Scientist: The target is a GNAT family acetyltransferase from Halobacteria.

Target sequence: MTTIDYISETERFSDGIRELLVAADDEFVPRLSAREGTTQREGLADASSADTEDVGDAIESYHSQCLDQHLIACHDRGDIRGFMSFREGYRTSELEGYQPSNYISTVIVSPDYRRRGFARKMYKRILSDLPPGIECPYVTTRTWSTNHSHLSLLEELGFENVTNLPDDRGDGIDTVYYAIER

Starting minibinder: SEAEALAASFDELERFRLAHNQPRFERIFARAVAEGKARPEEREKYFLIHLQLVRAGMPGQMQDVLGV

Predicted structure:
């Protein structure tokens, strides 16, 4: 049975998270393997043209950063089917006024388990049921402006678009920041 | 030490937040050392910063502090 849980021992899912990152690599803008890490502020447009021939090695920095954050996992007895990594606090000018926050850096659902509401369930979990010592007044995230299904989910959940960075991920592709008060 | 004094001043919620973030600090510091971004003897320095971030409700900023 698939459950959605906050995971304190992230290493138990290290290999599964790597596999999910590799599988989703080219679905991100820029692709995950072209990024310096989960929360890269600059150079995203330049990264959009990067070659991805060696995804497994190139994903290492991103993978390590996910494991060093808080983790919500969609899993069944050690079989991870999706995850959400988030930071407890991320101060940046684009989110001024929405701090401190649980900042969501990555949301991935396995291609085999999509369209089953797992992303929504992970979002509901971070919004309503975290350990008291890590719950912040706000929940925040960002994505690219053409990530239409993810943007629709954020809006359905009540997130507000609070800052946009035009062409931050290449011509015509903005970085868009979203926030909600818990 | 300065870190011991600060930790001793934590209230119940701050202690709970520290406990939930302590394993993450240890992993982040160990990775920073392995990547040459910190030296093992600097642990006390970064642990003090970690405690200050915990008090501020921003322990996730530690990844930026250590560059990992």
């Amino acid at each position: 049975m698939t459950t959605i849980d906050y995971i304190s021992e992230t290493e138990r899912f290290s290999d599964g998270i790597r596999e999910l990152l590799v599988a989703a690599d080219d679905e991100f803008v820029p692709r995950l393997s072209a990024r310096e890490g989960t929360t890269q502020r600059e150079g995203l447009a330049d990264a959009s043209s990067a070659d991805t021939e060696d995804v497994g090695d190139a994903i290492e920095s991103y993978h390590s950063q996910c494991l060093d954050q808080h983790l919500i996992a969609c899993h069944d007895r050690g079989d991870i089917r999706g995850f959400m990594s988030f930071r407890e606090g991320y101060r940046t000018s684009e989110l001024e006024g929405y701090q401190p926050s649980n900042y969501i850096s990555t949301v991935i659902v396995s291609p085999d388990y999509r369209r089953r509401g797992f992303a929504r369930k992970m979002y509901k979990r971070i919004l309503s049921d975290l350990p008291p010592g890590i719950e912040c007044p706000y929940v925040t995230t960002r994505t690219w402006s053409t990530n239409h299904s993810h943007l629709s989910l954020l809006e359905e959940l009540g997130f507000e678009n609070v800052t946009n960075l035009p062409d931050d991920r290449g011509d015509g592709i903005d970085t868009v920041y979203y926030a909600i008060e818990r | 030490s300065e870190a011991e004094a600060l930790a001793a001043s934590f209230d119940e919620l701050e202690r709970f937040r520290l406990a939930h973030n302590q394993p993450r600090f240890e992993r982040i510091f160990a990775r920073a050392v392995a990547e040459g971004k910190a030296r093992p003897e600097e642990r006390e320095k970064y642990f003090l910063i970690h405690l200050q971030l915990v008090r501020a409700g921003m322990p996730g900023q530690m990844q930026d502090v250590l560059g990992v």

All structures and outcomes here are computed predictions, with no experimental confirmation.

Is predicted binding stronger or weaker with binder Phe47 to Arg?

Colleague: Weaker, so the starting design remains the incumbent. Phe47, in helix 3, has no steady contact with the target, and the mutant cannot be placed reliably. The contacts don't explain the drop.

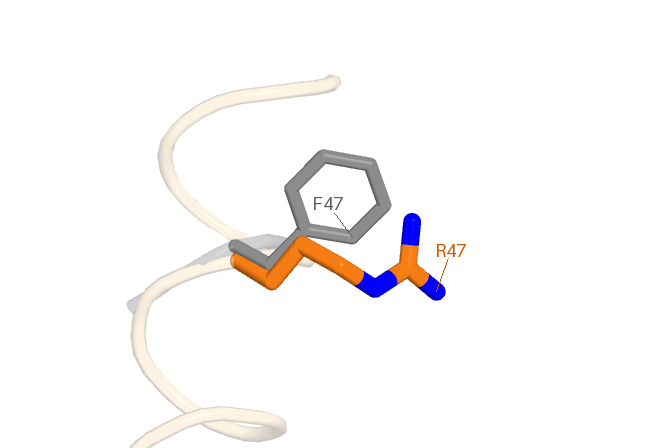
Binder Phe47 to Arg, with the old side chain gray and the new one orange; target residues, blue in close-ups, are too distant to appear. Throughout, dashed lines are the polar contacts of just the one model drawn; the text follows the consensus of the predictions, so the two can differ.

Scientist: Do binder Arg17 to His and Arg27 to Ile cost any predicted binding?

Colleague: Yes, a great deal. In helix 2, Arg17 forms a salt bridge with target Glu88, and Arg27 with target Glu11 and Asp68. The mutant has no dependable pose. Removing positive charges that face acidic residues probably hurts, though neither change is tested alone.

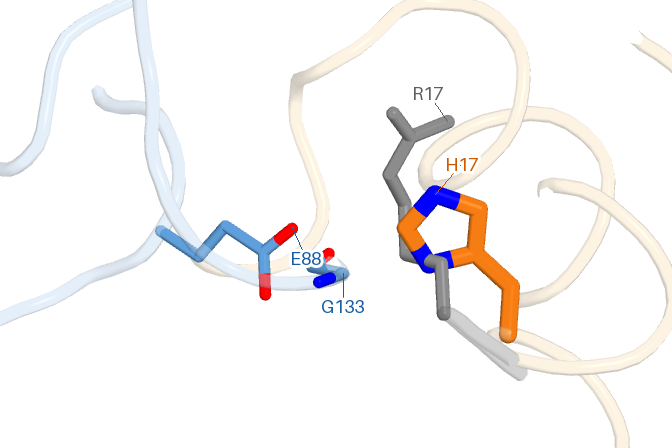
Binder Arg17 to His, overlaid on the earlier pose, with target Glu88 and Gly133.

Scientist: How does a mutant with binder Met58 to Gln and Asp64 to Lys compare with the incumbent in modelled affinity?

Colleague: It falls far short, and its placement is uncertain. Met58, in a loop, rests against target Gly89, Tyr90, Arg91 and Pro100, while Asp64, in helix 4, pairs with target Arg87. Polar glutamine may pack less well, and lysine may repel that arginine.

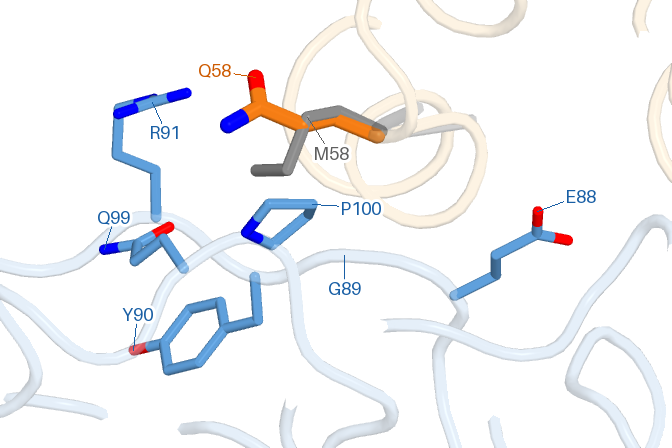
Binder Met58 to Gln, overlaid on the earlier pose, with target Gly89, Tyr90, Arg91 and Pro100.

Scientist: Can I order binder Ala7 to Leu with Phe16 to Arg without expecting to lose binding?

Colleague: Yes, predicted binding improves greatly, and both changes enter the incumbent. Position 7, in helix 1, has no steady target contact either way. Phe16, in helix 2, lies against target Pro132 and Gly133, which arginine only grazes. Binder Gln63 also loses its hydrogen bond to the backbone of target Gln65. These contacts don't explain the gain, and either change could be responsible.

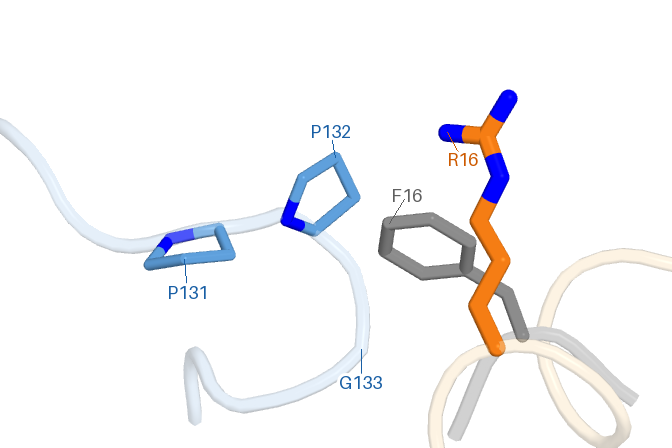
Binder Phe16 to Arg, with target Pro131, Pro132 and Gly133.

Scientist: Which word fits predicted binding for binder Arg31 to Leu: stronger or weaker?

Colleague: Weaker, by a wide margin. Arg31, in helix 2, leans on target Ser64 and forms a salt bridge with target Asp68. Leucine cannot supply that charge, which may be why no reliable pose emerges.

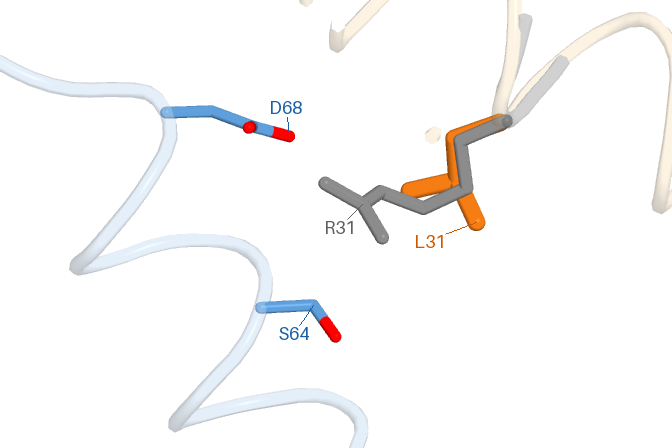
Binder Arg31 to Leu, overlaid on the earlier pose, with target Ser64 and Asp68.

Scientist: Is there a predicted binding cost to binder His20 to Tyr with Gln63 to Glu?

Colleague: Yes, a large one. In helix 2, tyrosine keeps histidine's contacts with target Pro131 and Ile134 and adds target Tyr6. In helix 4, Gln63's hydrogen bond to target Gln69 disappears, and glutamate only brushes target Asp68, Gln69 and Arg87. Binder Arg17 gains a hydrogen bond, but binder Arg24 loses its bonds to target Gln69 and His70, and binder Met58 leaves target Tyr90. The pair may unsettle the wider interface.

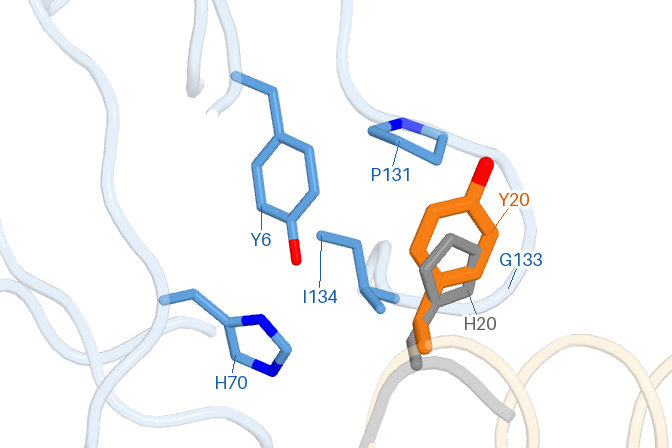
Binder His20 to Tyr, with target Tyr6, Pro131 and Ile134.

Scientist: How does binder Asn21 to His with Ala56 to Asn compare in predicted affinity?

Colleague: It falls far below the incumbent, with no trustworthy pose. Asn21, in helix 2, hydrogen bonds to target His70 and Glu88, and a bulkier ring may not fit that geometry. Ala56, in helix 3, has no steady target contact, but its change could contribute too.

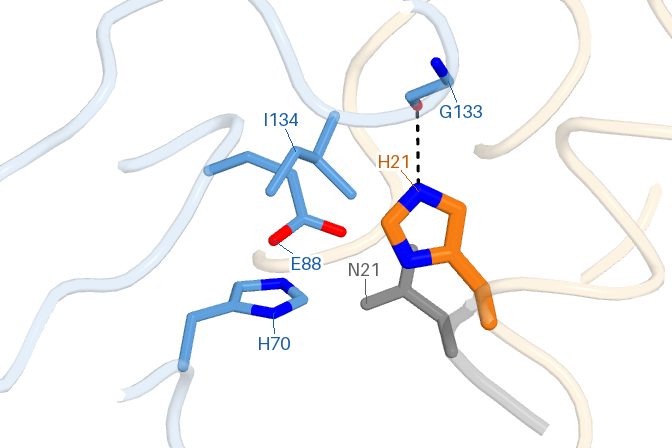
Binder Asn21 to His, with target His70 and Glu88.

Scientist: Can I order binder Arg27 to Met with Asp64 to His and expect to keep binding?

Colleague: No, predicted binding drops sharply, and the pose becomes uncertain. Arg27 pairs with target Asp68 and hydrogen bonds to the backbone of target Leu67, while Asp64 pairs with target Arg87. Largely neutral replacements would likely forfeit both salt bridges.

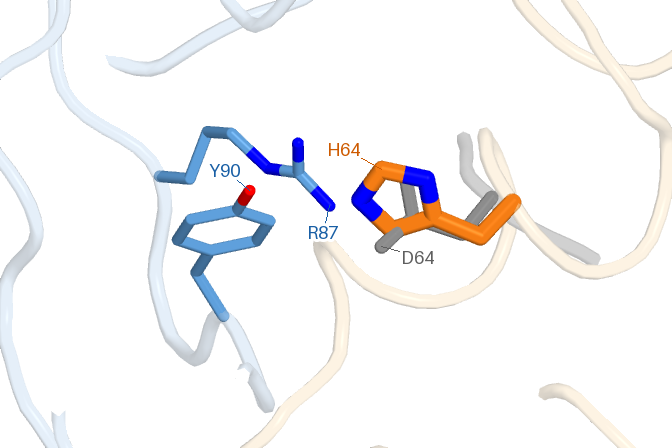
Binder Asp64 to His, overlaid on the earlier pose, with target Arg87 and Tyr90.

Scientist: Does binder Pro59 to Tyr make modelled binding stronger or weaker?

Colleague: Much weaker, with no reliable placement. Pro59 starts helix 4 and sits against target Glu88. Its rigid ring may position neighbouring binder Gly60, whose backbone hydrogen bonds to target Arg87 and Glu88. Tyrosine could disturb that close fit.

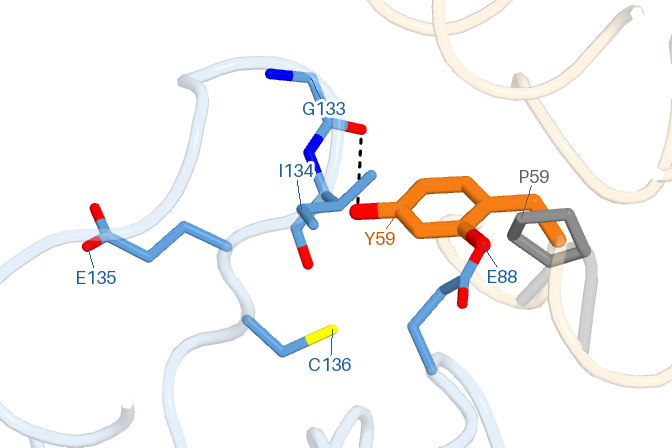
Binder Pro59 to Tyr, with target Glu88, Ile134 and Cys136.

Scientist: Do binder His20 to Arg and Asp64 to Glu cost us any computed binding?

Colleague: Yes, much is lost, and the pose is unresolved. Arginine may fit poorly where His20 meets target Pro131 and Ile134. Glutamate keeps the charge facing target Arg87, but its extra length could misalign the salt bridge. The two effects can't be separated here.

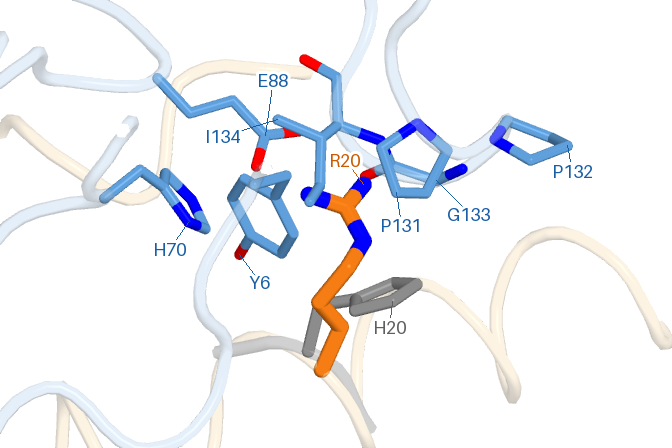
Binder His20 to Arg, overlaid on the earlier pose, with target Pro131, Pro132 and Ile134.

Scientist: Where does binder Ala19 to Glu with Ala34 to Ser stand in predicted affinity?

Colleague: It outperforms the incumbent, so both changes carry forward. Neither helix 2 position contacts the target steadily, before or after. Binder Arg16 now settles against target Pro132, while binder His20 loses contact with target Pro131. Any benefit from these more polar side chains is presumably indirect.

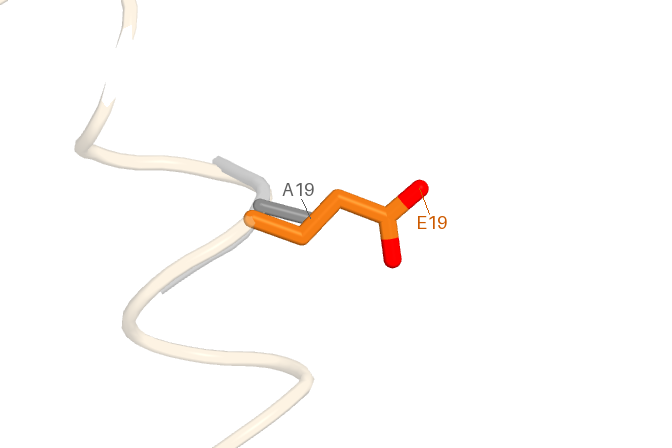
Binder Ala19 to Glu, with no target residue close enough to draw.

Scientist: Can I order binder His20 to Tyr alone without an expected loss of binding?

Colleague: No, predicted binding falls steeply. His20 now hydrogen bonds to the backbone of target Pro132 and nestles against target Gly133 and Ile134. Tyrosine touches target Tyr6, Pro131 and Ile134 but lacks that bond, and binder Arg16 loses its packing against target Pro132. The compact histidine seems to fit this target loop better.

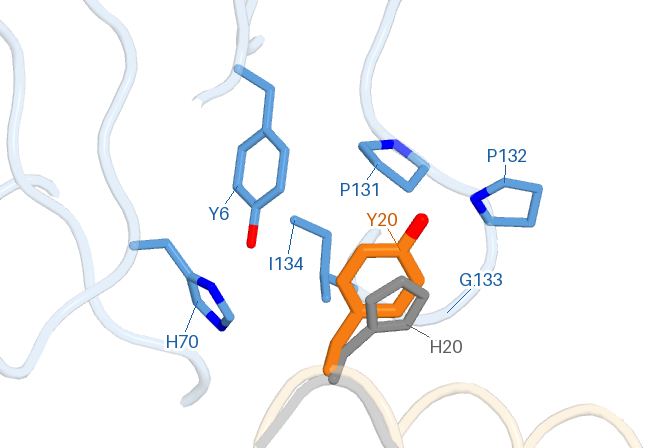
Binder His20 to Tyr, with target Tyr6, Pro131, Pro132 and Ile134.

Scientist: On this incumbent, is predicted binding stronger or weaker with binder Phe47 to Arg?

Colleague: Stronger, and the mutant becomes the incumbent. Neither side chain has a steady target contact, though binder Gln63 gains packing against target Gln69. The same change hurt the starting design, so its effect appears to depend on the surrounding sequence, for reasons the contacts leave unclear.

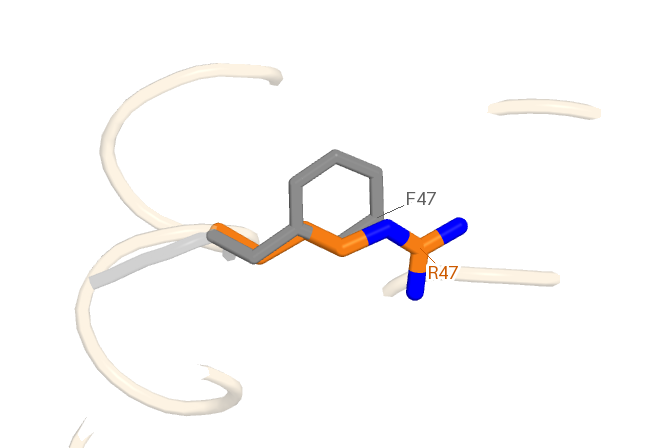
Binder Phe47 to Arg, with no target residue near enough to show.

Scientist: Do binder Glu2 to Arg and His20 to Arg cost any modelled binding?

Colleague: Yes, a lot, and no dependable pose remains. Glu2, in helix 1, has no steady target contact, whereas His20 holds the target loop from Pro132 to Ile134. Both mutants carrying Arg20 fare badly, which points toward that change without isolating it.

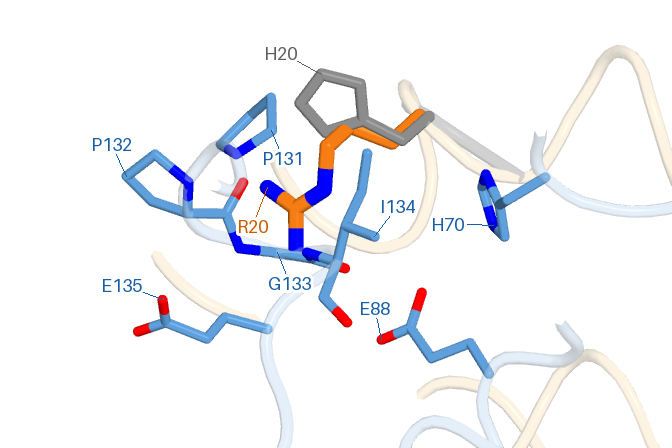
Binder His20 to Arg, overlaid on the earlier pose, with target Pro132, Gly133 and Ile134.

Scientist: How does binder Arg31 to Ala compare with the incumbent in predicted affinity?

Colleague: It falls far short and cannot be placed with confidence. Alanine lacks arginine's reach toward target Ser64 and its charge for target Asp68. Since the larger leucine also loses, the salt bridge is probably what matters.

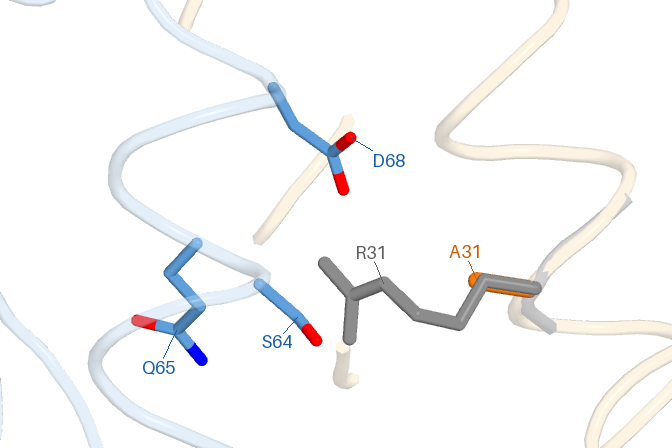
Binder Arg31 to Ala, overlaid on the earlier pose, with target Ser64, Gln65 and Asp68.

Scientist: Which design is best overall?

Colleague: The one carrying Ala7 to Leu, Phe16 to Arg, Ala19 to Glu, Ala34 to Ser and Phe47 to Arg. It is predicted to bind far better than the start, with a confidently modelled interface.

Final sequence: SEAEALLASFDELERRRLEHNQPRFERIFARAVSEGKARPEEREKYRLIHLQLVRAGMPGQMQDVLGV

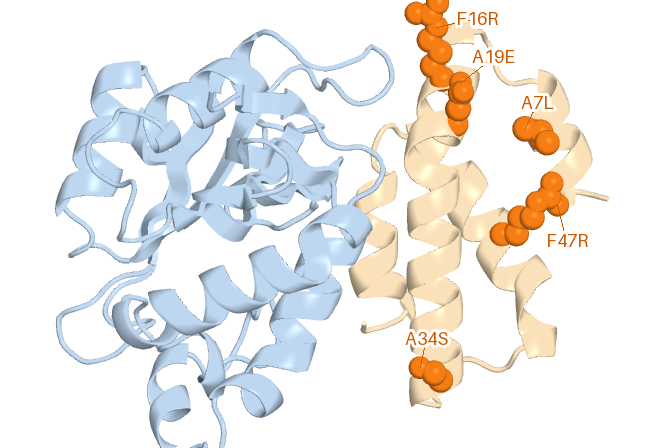
The whole final complex, with the target pale blue, the binder pale orange and side chains that differ from the start as orange spheres.

Scientist: What does this target want from a binder?

Colleague: The predictions favor arginines along helix 2: binder Arg17 pairing with target Glu88, and binder Arg24, Arg27 and Arg31 around target Asp68. They also favor compact hydrogen bonding side chains, with binder His20 at the target's Pro132 loop and binder Asn21 at target His70 and Glu88.

Further along, they favor hydrophobic binder Met58 against target Tyr90 and Pro100, binder Pro59 and Gly60 close to target Glu88, neutral binder Gln63 at target Gln69, and acidic binder Asp64 opposite target Arg87. Single changes support His20, Arg31 and Pro59; the rest is inferred from paired changes or contacts.

The predictions argue against removing salt bridges or enlarging the closely fitted residues. They favor keeping that core and exploring its edge and positions outside the interface, where the gains arise.